User: How can a small helical protein grip a surface where acids, lysines and arginines crowd around scattered nonpolar side chains?

The target is a bacterial PPC domain-containing protein: MKKSMFMVFMVLSIAVYAQEGMPDVYSVTSQFERIEIVRMKPGTDMLEGLEKFVKEENIKNAVILTGIGSVTDYHFHVVSDKNLPPAEEFPKASVAMDLIAVQGYILNRRIHAHITLSDENSVIGGHLEPGTKALTFFILTIGILPDALEIEHLDNYKL

The starting minibinder is: SEMVDDYLKGLDDEDYEYGKELLRLRYKDDASKYEDLLDRFYNSAGDDDGPTYSSLSEDEKDMLYRIYDLISFF

The two are predicted to dock like this:
């Protein structure tokens, strides 16, 4: 009886939020099933390499925890105003830089990642675009989340 | 990429129309060239000879990925 009442309450609560929109703050609880250390060889486009990993390993949900390496080319975007959808700029260049960080998510197989790059003068970065290519390598640590986890819309700012 | 192709060619009518609205808001006077590129992919659903991301020029690849990224958040 208590377990059945708890299950009904949980379903009812989810339905209420879905009808009225998302609360200001919510969380999704989970655990990593495993970690994967993913290495991309010189010349690899990071986004293409991630797409390949997602497809070949059948990854649905994951956290991109960290990544290091270096680039010959970069391409990323940054927000450039406060509108929704925001205006964006798309920095792109063929230059050598260190890859200091890769962070992000794989949400129902869709990749949403940000990168941080450094040279001797500056630190730059933003939302990963096609055309960010490895000079030496990319080595990423990716935490695999359960397939049943409902996080497809986690980055939807309209909700 | 195959993910971009599958997503854009698989849009339903409501997401397609909302996607065009988003492109008009984002790109304003330039929106028509983005809308035309979206239309090429959306209207090719089920066409084995239709366009693919990998077959595009580098500039069109950049544009198509911008379309995909903007719309796929919703």
């Amino acid at each position: 009886m208590k377990k059945s009442m708890f299950m009904v309450f949980m379903v009812l609560s989810i339905a209420v939020y879905a009808q009225e929109g998302m609360p200001d703050v919510y969380s999704v609880t989970s655990q990593f099933e495993r970690i994967e250390i993913v290495r991309m060889k010189p010349g690899t486009d990071m986004l293409e390499g991630l797409e390949k990993f997602v497809k070949e390993e059948n990854i649905k949900n994951a956290v991109i925890l960290t990544g290091i390496g270096s680039v010959t080319d970069y391409h990323f975007h940054v927000v450039s105003d406060k509108n929704l959808p925001p205006a964006e700029e798309f920095p792109k260049a063929s230059v050598a830089m260190d890859l200091i960080a890769v962070q992000g998510y794989i949400l129902n197989r869709r990749i949403h990642a940000h990168i941080t790059l450094s040279d001797e003068n500056s630190v730059i970065g933003g939302h990963l675009e096609p055309g960010t290519k490895a000079l030496t390598f990319f080595i990423l640590t990716i935490g695999i989340l359960p397939d049943a986890l409902e996080i497809e819309h986690l980055d939807n700012y309209k909700l | 990429s195959e993910m971009v192709d599958d997503y854009l060619k698989g849009l339903d009518d409501e997401d397609y129309e909302y996607g065009k609205e988003l492109l008009r808001l984002r790109y304003k006077d330039d929106a028509s060239k983005y809308e035309d590129l979206l239309d090429r992919f959306y209207n090719s659903a089920g066409d084995d000879d239709g366009p693919t991301y990998s077959s595009l020029s580098e500039d069109e690849k950049d544009m198509l990925y911008r379309i995909y990224d903007l719309i796929s958040f919703f």

Expert: It has to cover the nonpolar patches while giving polar groups partners that make up for the water they lose. The structures and binding outcomes here all come from computer prediction, not measurement.

User: Does Y18W/L22D/Y68L improve binding?

Expert: No, it is a large predicted regression. In binder helix 2, Tyr18 rests against target Lys158 and Leu22 grazes Pro85, while Tyr68 in helix 4 brushes target Arg110. The mutant has no reliable docked structure. An acid beside nonpolar proline may be costly, but the swaps cannot be separated.

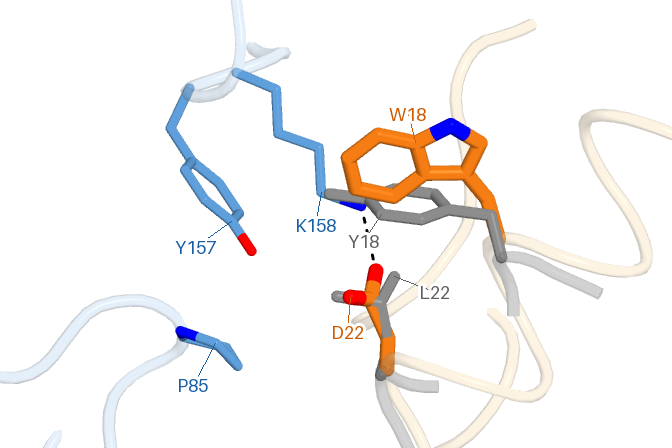
Y18W and L22D near target Pro85, Tyr157 and Lys158, with old side chains gray, new ones orange and target residues blue. Only one of the repeated predictions is pictured each time, with dashes for its possible hydrogen bonds; some don't hold up in repeat predictions, and the text doesn't count them.

User: Is R26V/D69M/F73E a neutral change?

Expert: No, it is predicted to be very detrimental, with no dependable pose. Binder Arg26, in helix 2, pairs with target Glu88. In helix 4, Asp69 hydrogen-bonds to target His127, and Phe73 lies against His112, His127, Asp155 and Tyr157. Valine and methionine cannot keep those polar links, and glutamate may be repelled by Asp155.

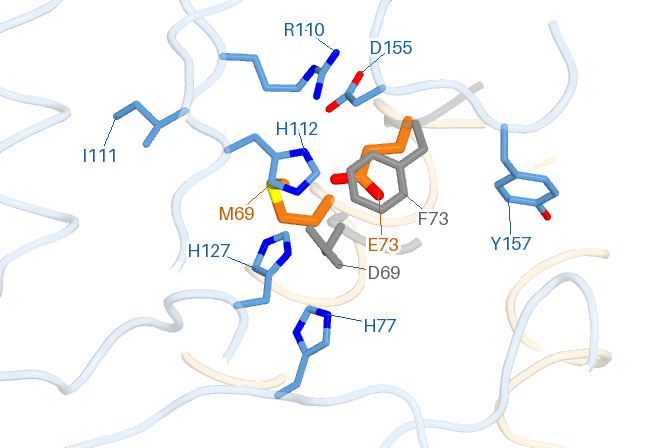
F73E and D69M with target Arg110, His112, His127, Asp155 and Tyr157.

User: Tag D62A as better, worse or a tie.

Expert: Worse, by prediction. Asp62 in binder helix 4 forms a salt bridge with target Lys92, which alanine cannot do. The mutant's placement is uncertain, suggesting that this sequence relies on the bridge.

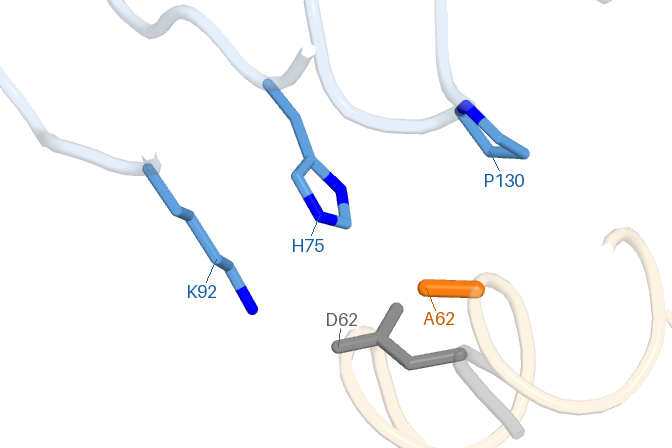
D62A beside target His75, Lys92 and Pro130.

User: What's the verdict on Y68M?

Expert: Neutral, with predicted binding about unchanged. Flexible methionine settles against target Arg110, which the tyrosine only skims, and binder Tyr65 gains a hydrogen bond to target Glu51. Binder Phe74 loses its packing on target Lys158, however, so the changes may cancel. The parent sequence stays.

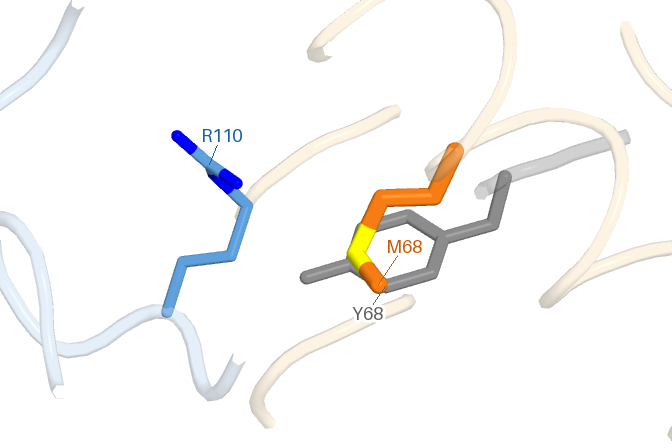
Y68M next to target Arg110.

User: Where does Y53N/Y65D/R66S land relative to the parent sequence?

Expert: Below it in predicted binding, with no trustworthy pose. Tyr53, in a binder loop, just reaches target Pro130. In helix 4, Tyr65 covers target Leu47 and Pro130, and Arg66 lies on Phe90. Shorter polar replacements probably leave that nonpolar surface poorly covered.

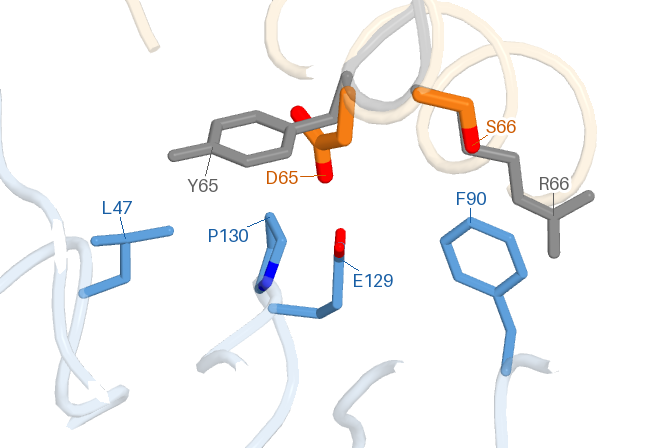
Y65D and R66S laid onto the parent sequence's pose, with target Leu47, Phe90, Glu129 and Pro130.

User: Does F73Q improve binding?

Expert: Yes, an improvement is predicted, and this becomes the parent sequence. The binder's phenyl ring packs against target His112, His127, Asp155 and Tyr157, whereas glutamine makes only light contact with Arg110, His112 and Asp155 through Tyr157. Contacts alone don't explain the gain, though a flexible, neutral amide may suit such polar surroundings.

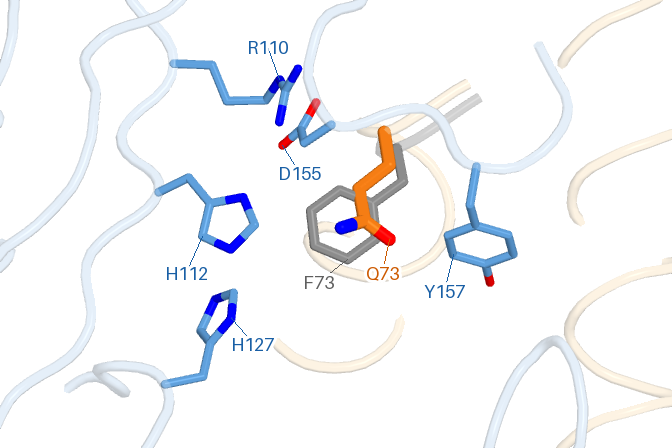
F73Q among target Arg110, His112, His127, Asp155 and Tyr157.

User: Is L25F/S72T/Q73F neutral?

Expert: No, predicted binding is much weaker, and the mutant docks unconvincingly. Leu25 in binder helix 2 sits on target Pro85, and the backbone of Ser72 in helix 4 hydrogen-bonds to target Arg110. Both become bulkier, and position 73 regains the ring that fares worse than glutamine. Each swap could contribute.

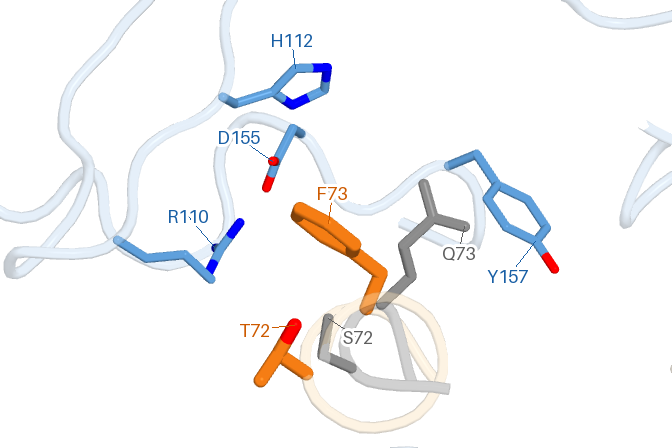
Q73F and S72T near target Arg110, His112, Asp155 and Tyr157.

User: Better, worse or a tie for R66K/S72F/Q73D?

Expert: Far worse in the prediction, with no credible pose. Along binder helix 4, lysine keeps the charge of Arg66 but lacks its flat end for lying on target Phe90. Phenylalanine may crowd target Arg110 where serine fits, and aspartate brings like charge toward target Asp155. No single cause is isolated.

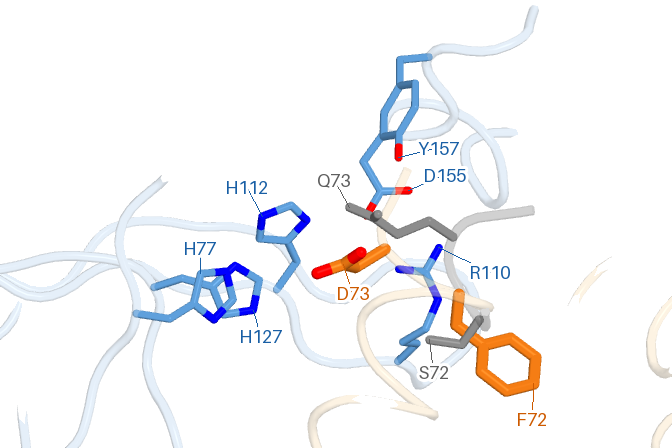
Q73D and S72F laid onto the parent sequence's pose, with target Arg110, His112, His127 and Asp155.

User: What's the verdict on R26Q?

Expert: Favourable: predicted binding improves, and the swap is kept. Glutamine gives up the salt bridge to target Glu88 but still packs on Pro85 and hydrogen-bonds to the Pro86 backbone. Binder Gln73 also comes to rest on target Asp155. The bridge is apparently dispensable, perhaps because it barely repays the cost of stripping water from the charges.

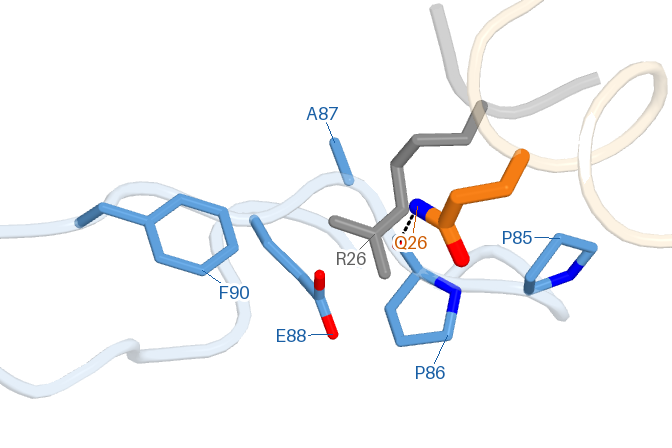
R26Q beside target Pro85, Pro86, Glu88 and Phe90.

User: Where does S54D/D62A/Y68R land?

Expert: Above the parent sequence in predicted binding, so all three swaps carry forward. Binder loop position 54 has no lasting target contact either way. Ala62 trades target His75 and the Lys92 bridge for packing on Pro130, while Arg68 forms a salt bridge with target Glu51. Binder Tyr53 gains a hydrogen bond to target Glu48, and binder Asp69 loses both its bond to His127 and its closeness to the like-charged Glu129. Since D62A alone is unfavourable earlier, its effect seems to depend on context, and no single swap earns the credit.

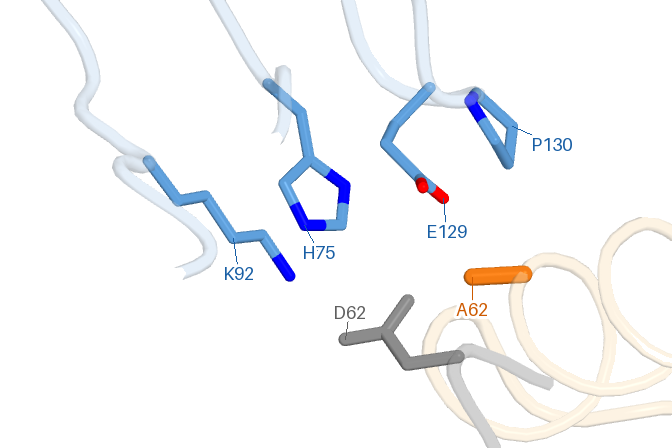
D62A with target His75, Lys92, Glu129 and Pro130.

User: Does E2A/Y18K/D48E improve binding?

Expert: Yes, it is a predicted improvement and the new parent sequence. At the binder's N-terminus, Ala2 gives up a salt bridge to target Lys55, while Ser1 leaves target Glu51 and hydrogen-bonds to Lys55 through its backbone. Binder Lys18 loses the tyrosine's faint touch on target Lys158, and binder loop position 48 stays out of steady contact. These contacts offer no clear explanation for the gain.

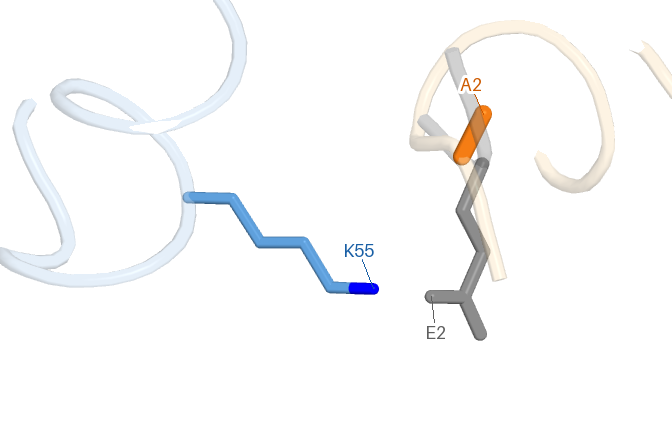
E2A next to target Lys55.

User: Is L25R/Y53N/D59N neutral?

Expert: No, it is strongly detrimental in the prediction. Binder Arg25 still packs on target Pro85 but brings positive charge near Lys158. Asn53 loses the tyrosine's packing and hydrogen bond with target Glu48, and Asn59 in helix 4 loses a salt bridge to target Lys92. Binder Ser72 also lets go of target Glu152. Repulsion and lost pairing probably add up.

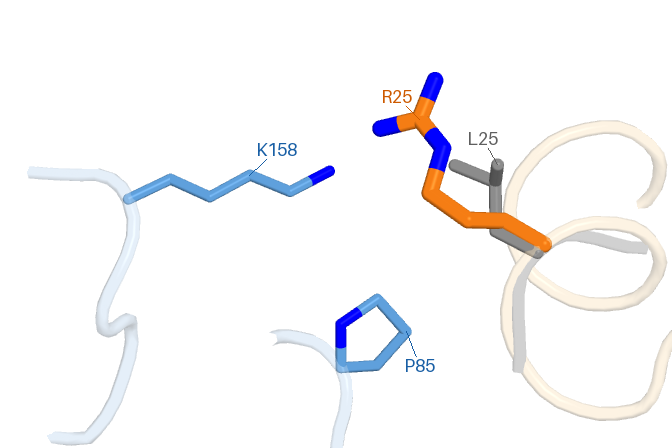
L25R near target Pro85 and Lys158.

User: How would you tag L22F?

Expert: Much worse, as predicted. Both side chains only graze target Lys158, so the local contact explains little. Elsewhere, binder Ser72 loses its packing on target Arg110 and its hydrogen bonds to Glu152 and His153. The larger ring may disturb how helix 2 supports helix 4.

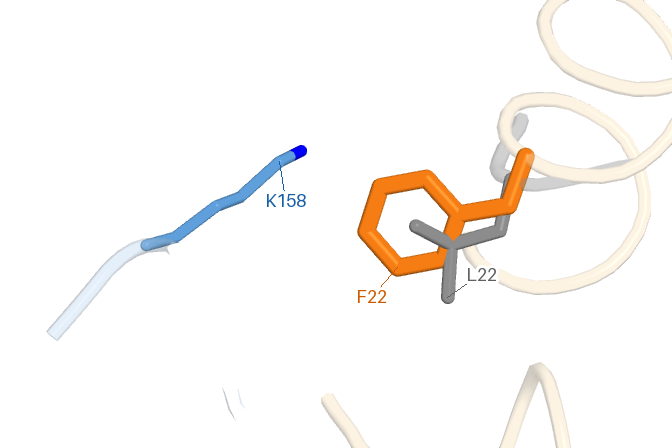
L22F beside target Lys158.

User: What's the verdict on E58D?

Expert: Unfavourable, with weaker predicted binding. In binder helix 4, Glu58 brushes target Lys133, whereas the shorter aspartate brushes His75, Pro130 and Gly131. Binder Lys61 gains a salt bridge to target Glu48, but Arg66 loses its bridge to target Glu129 and Met3 slips off target Glu51. That exchange may be a poor one, and aspartate also tends to stabilize helices less well.

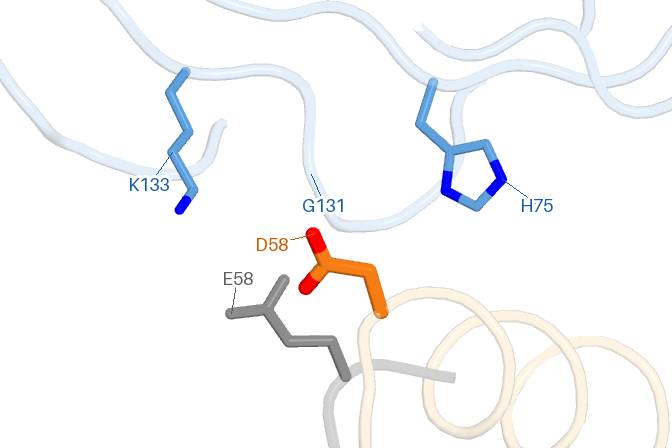
E58D with target His75, Gly131 and Lys133.

User: Where does Q26Y land?

Expert: On par in predicted binding, so the parent sequence keeps Gln26. Tyrosine still packs on target Pro85, and it hydrogen-bonds to Tyr157 in place of the Pro86 backbone. This position seems to accept different neutral side chains that combine packing with a hydrogen bond.

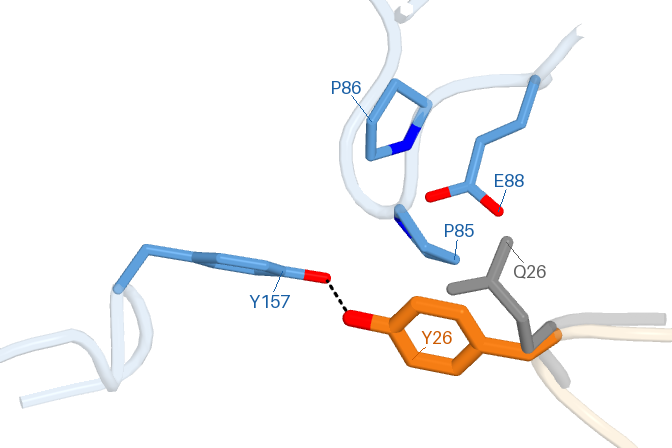
Q26Y among target Pro85, Pro86, Glu88 and Tyr157.

User: Does Q73Y improve binding?

Expert: No, the prediction is a steep regression. Binder Gln73 hydrogen-bonds through its backbone to target His153 and also bonds to the backbone of Asp155. Tyrosine exchanges these links for packing on Arg110 and a backbone bond to Asn156. Binder Asp69 comes off target Arg110, and Ser72 loses target Glu152. As with phenylalanine, a ring appears to fit this polar corner less well.

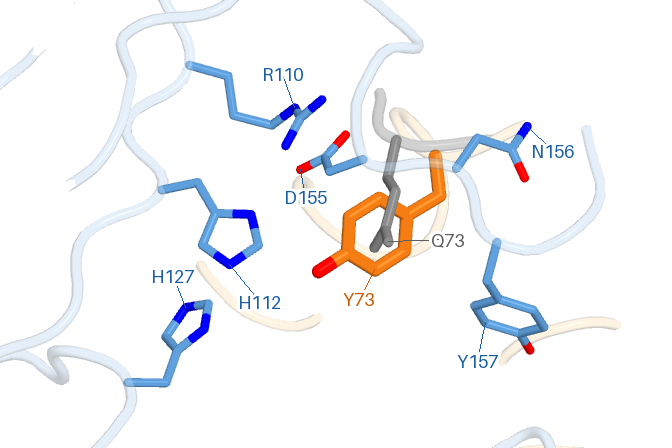
Q73Y with target Arg110, His112, Asp155, Asn156 and Tyr157.

User: Is S1Y/R66D/Q73H neutral?

Expert: No, predicted binding falls sharply and the pose is unreliable. Binder Arg66 packs on target Phe90 and pairs with Glu129, which aspartate would probably repel. Histidine puts another ring in place of Gln73, and tyrosine adds bulk where the Ser1 backbone meets target Lys55. The charge reversal is a plausible cause but is not tested alone.

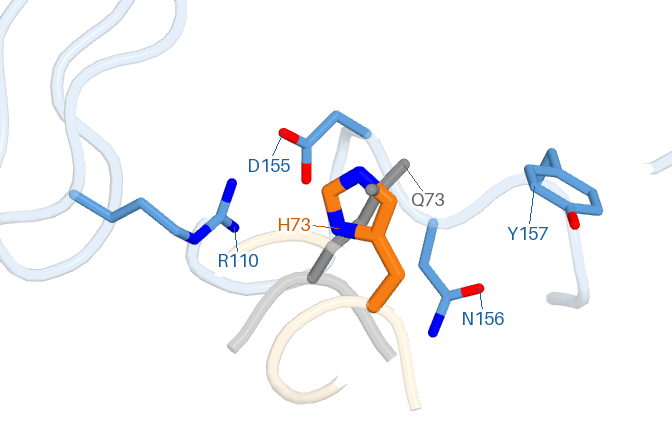
Q73H near target Arg110, Asp155, Asn156 and Tyr157.

User: Better, worse or a tie for Y53W?

Expert: Worse, going by the prediction. Binder Tyr53 packs against target Glu48 and hydrogen-bonds to it, while tryptophan, lacking the hydroxyl, hardly reaches it. Binder Ser72 also loses its bonds to target Glu152 and His153, and Ser1 shifts from target Lys55 to Glu51. Tyrosine's reach and hydroxyl seem to matter more than ring size.

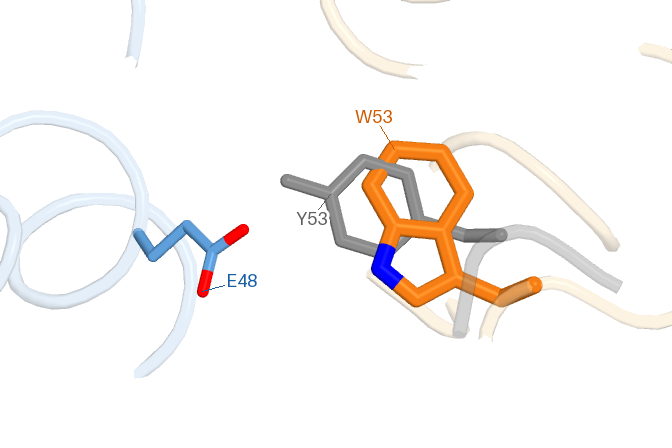
Y53W next to target Glu48.

User: Which design comes out best overall, and what does this target want from a binder?

Expert: The best combines E2A/Y18K/R26Q/D48E/S54D/D62A/Y68R/F73Q. Its interface is confidently modelled, and its predicted binding is far better than the starting design's.

Its sequence is: SAMVDDYLKGLDDEDYEKGKELLRLQYKDDASKYEDLLDRFYNSAGDEDGPTYDSLSEDEKAMLYRIRDLISQF

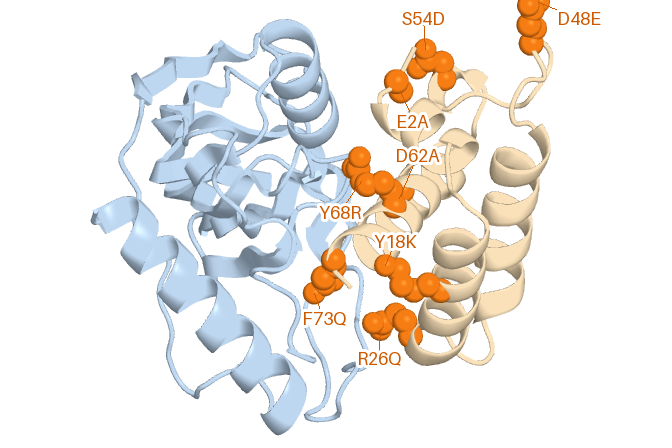
The whole final complex, with the target pale blue, the binder pale orange and side chains that differ from the start as orange spheres.

The predictions favor an interface carried mainly by binder helix 4. Its Ala62 and Tyr65 cover target Pro130, with Tyr65 also on Leu47, and Arg66 lies on Phe90. Charges meet opposite partners: binder Asp59, Arg66 and Arg68 pair with target Lys92, Glu129 and Glu51, respectively. At the helix's end, small polar Ser72 and neutral Gln73 hydrogen-bond to target Arg110, Glu152, His153 and Asp155, while binder Phe74 packs along target Asn156 to Lys158.

Around that helix, the predictions favor nonpolar Met3 against the target helix bearing Glu51 and Lys55, Leu25 on target Pro85, a neutral hydrogen-bond donor at binder position 26, and Tyr53 reaching target Glu48.

They disfavor phenylalanine or tyrosine at binder position 73, phenylalanine at 22, tryptophan at 53 and aspartate at 58. On weaker evidence from combined swaps, they also disfavor acids at 65, 66 or 73, positive charge at 25 and extra bulk at 72. Salt bridges need judging individually, since predicted binding can improve even when one is lost.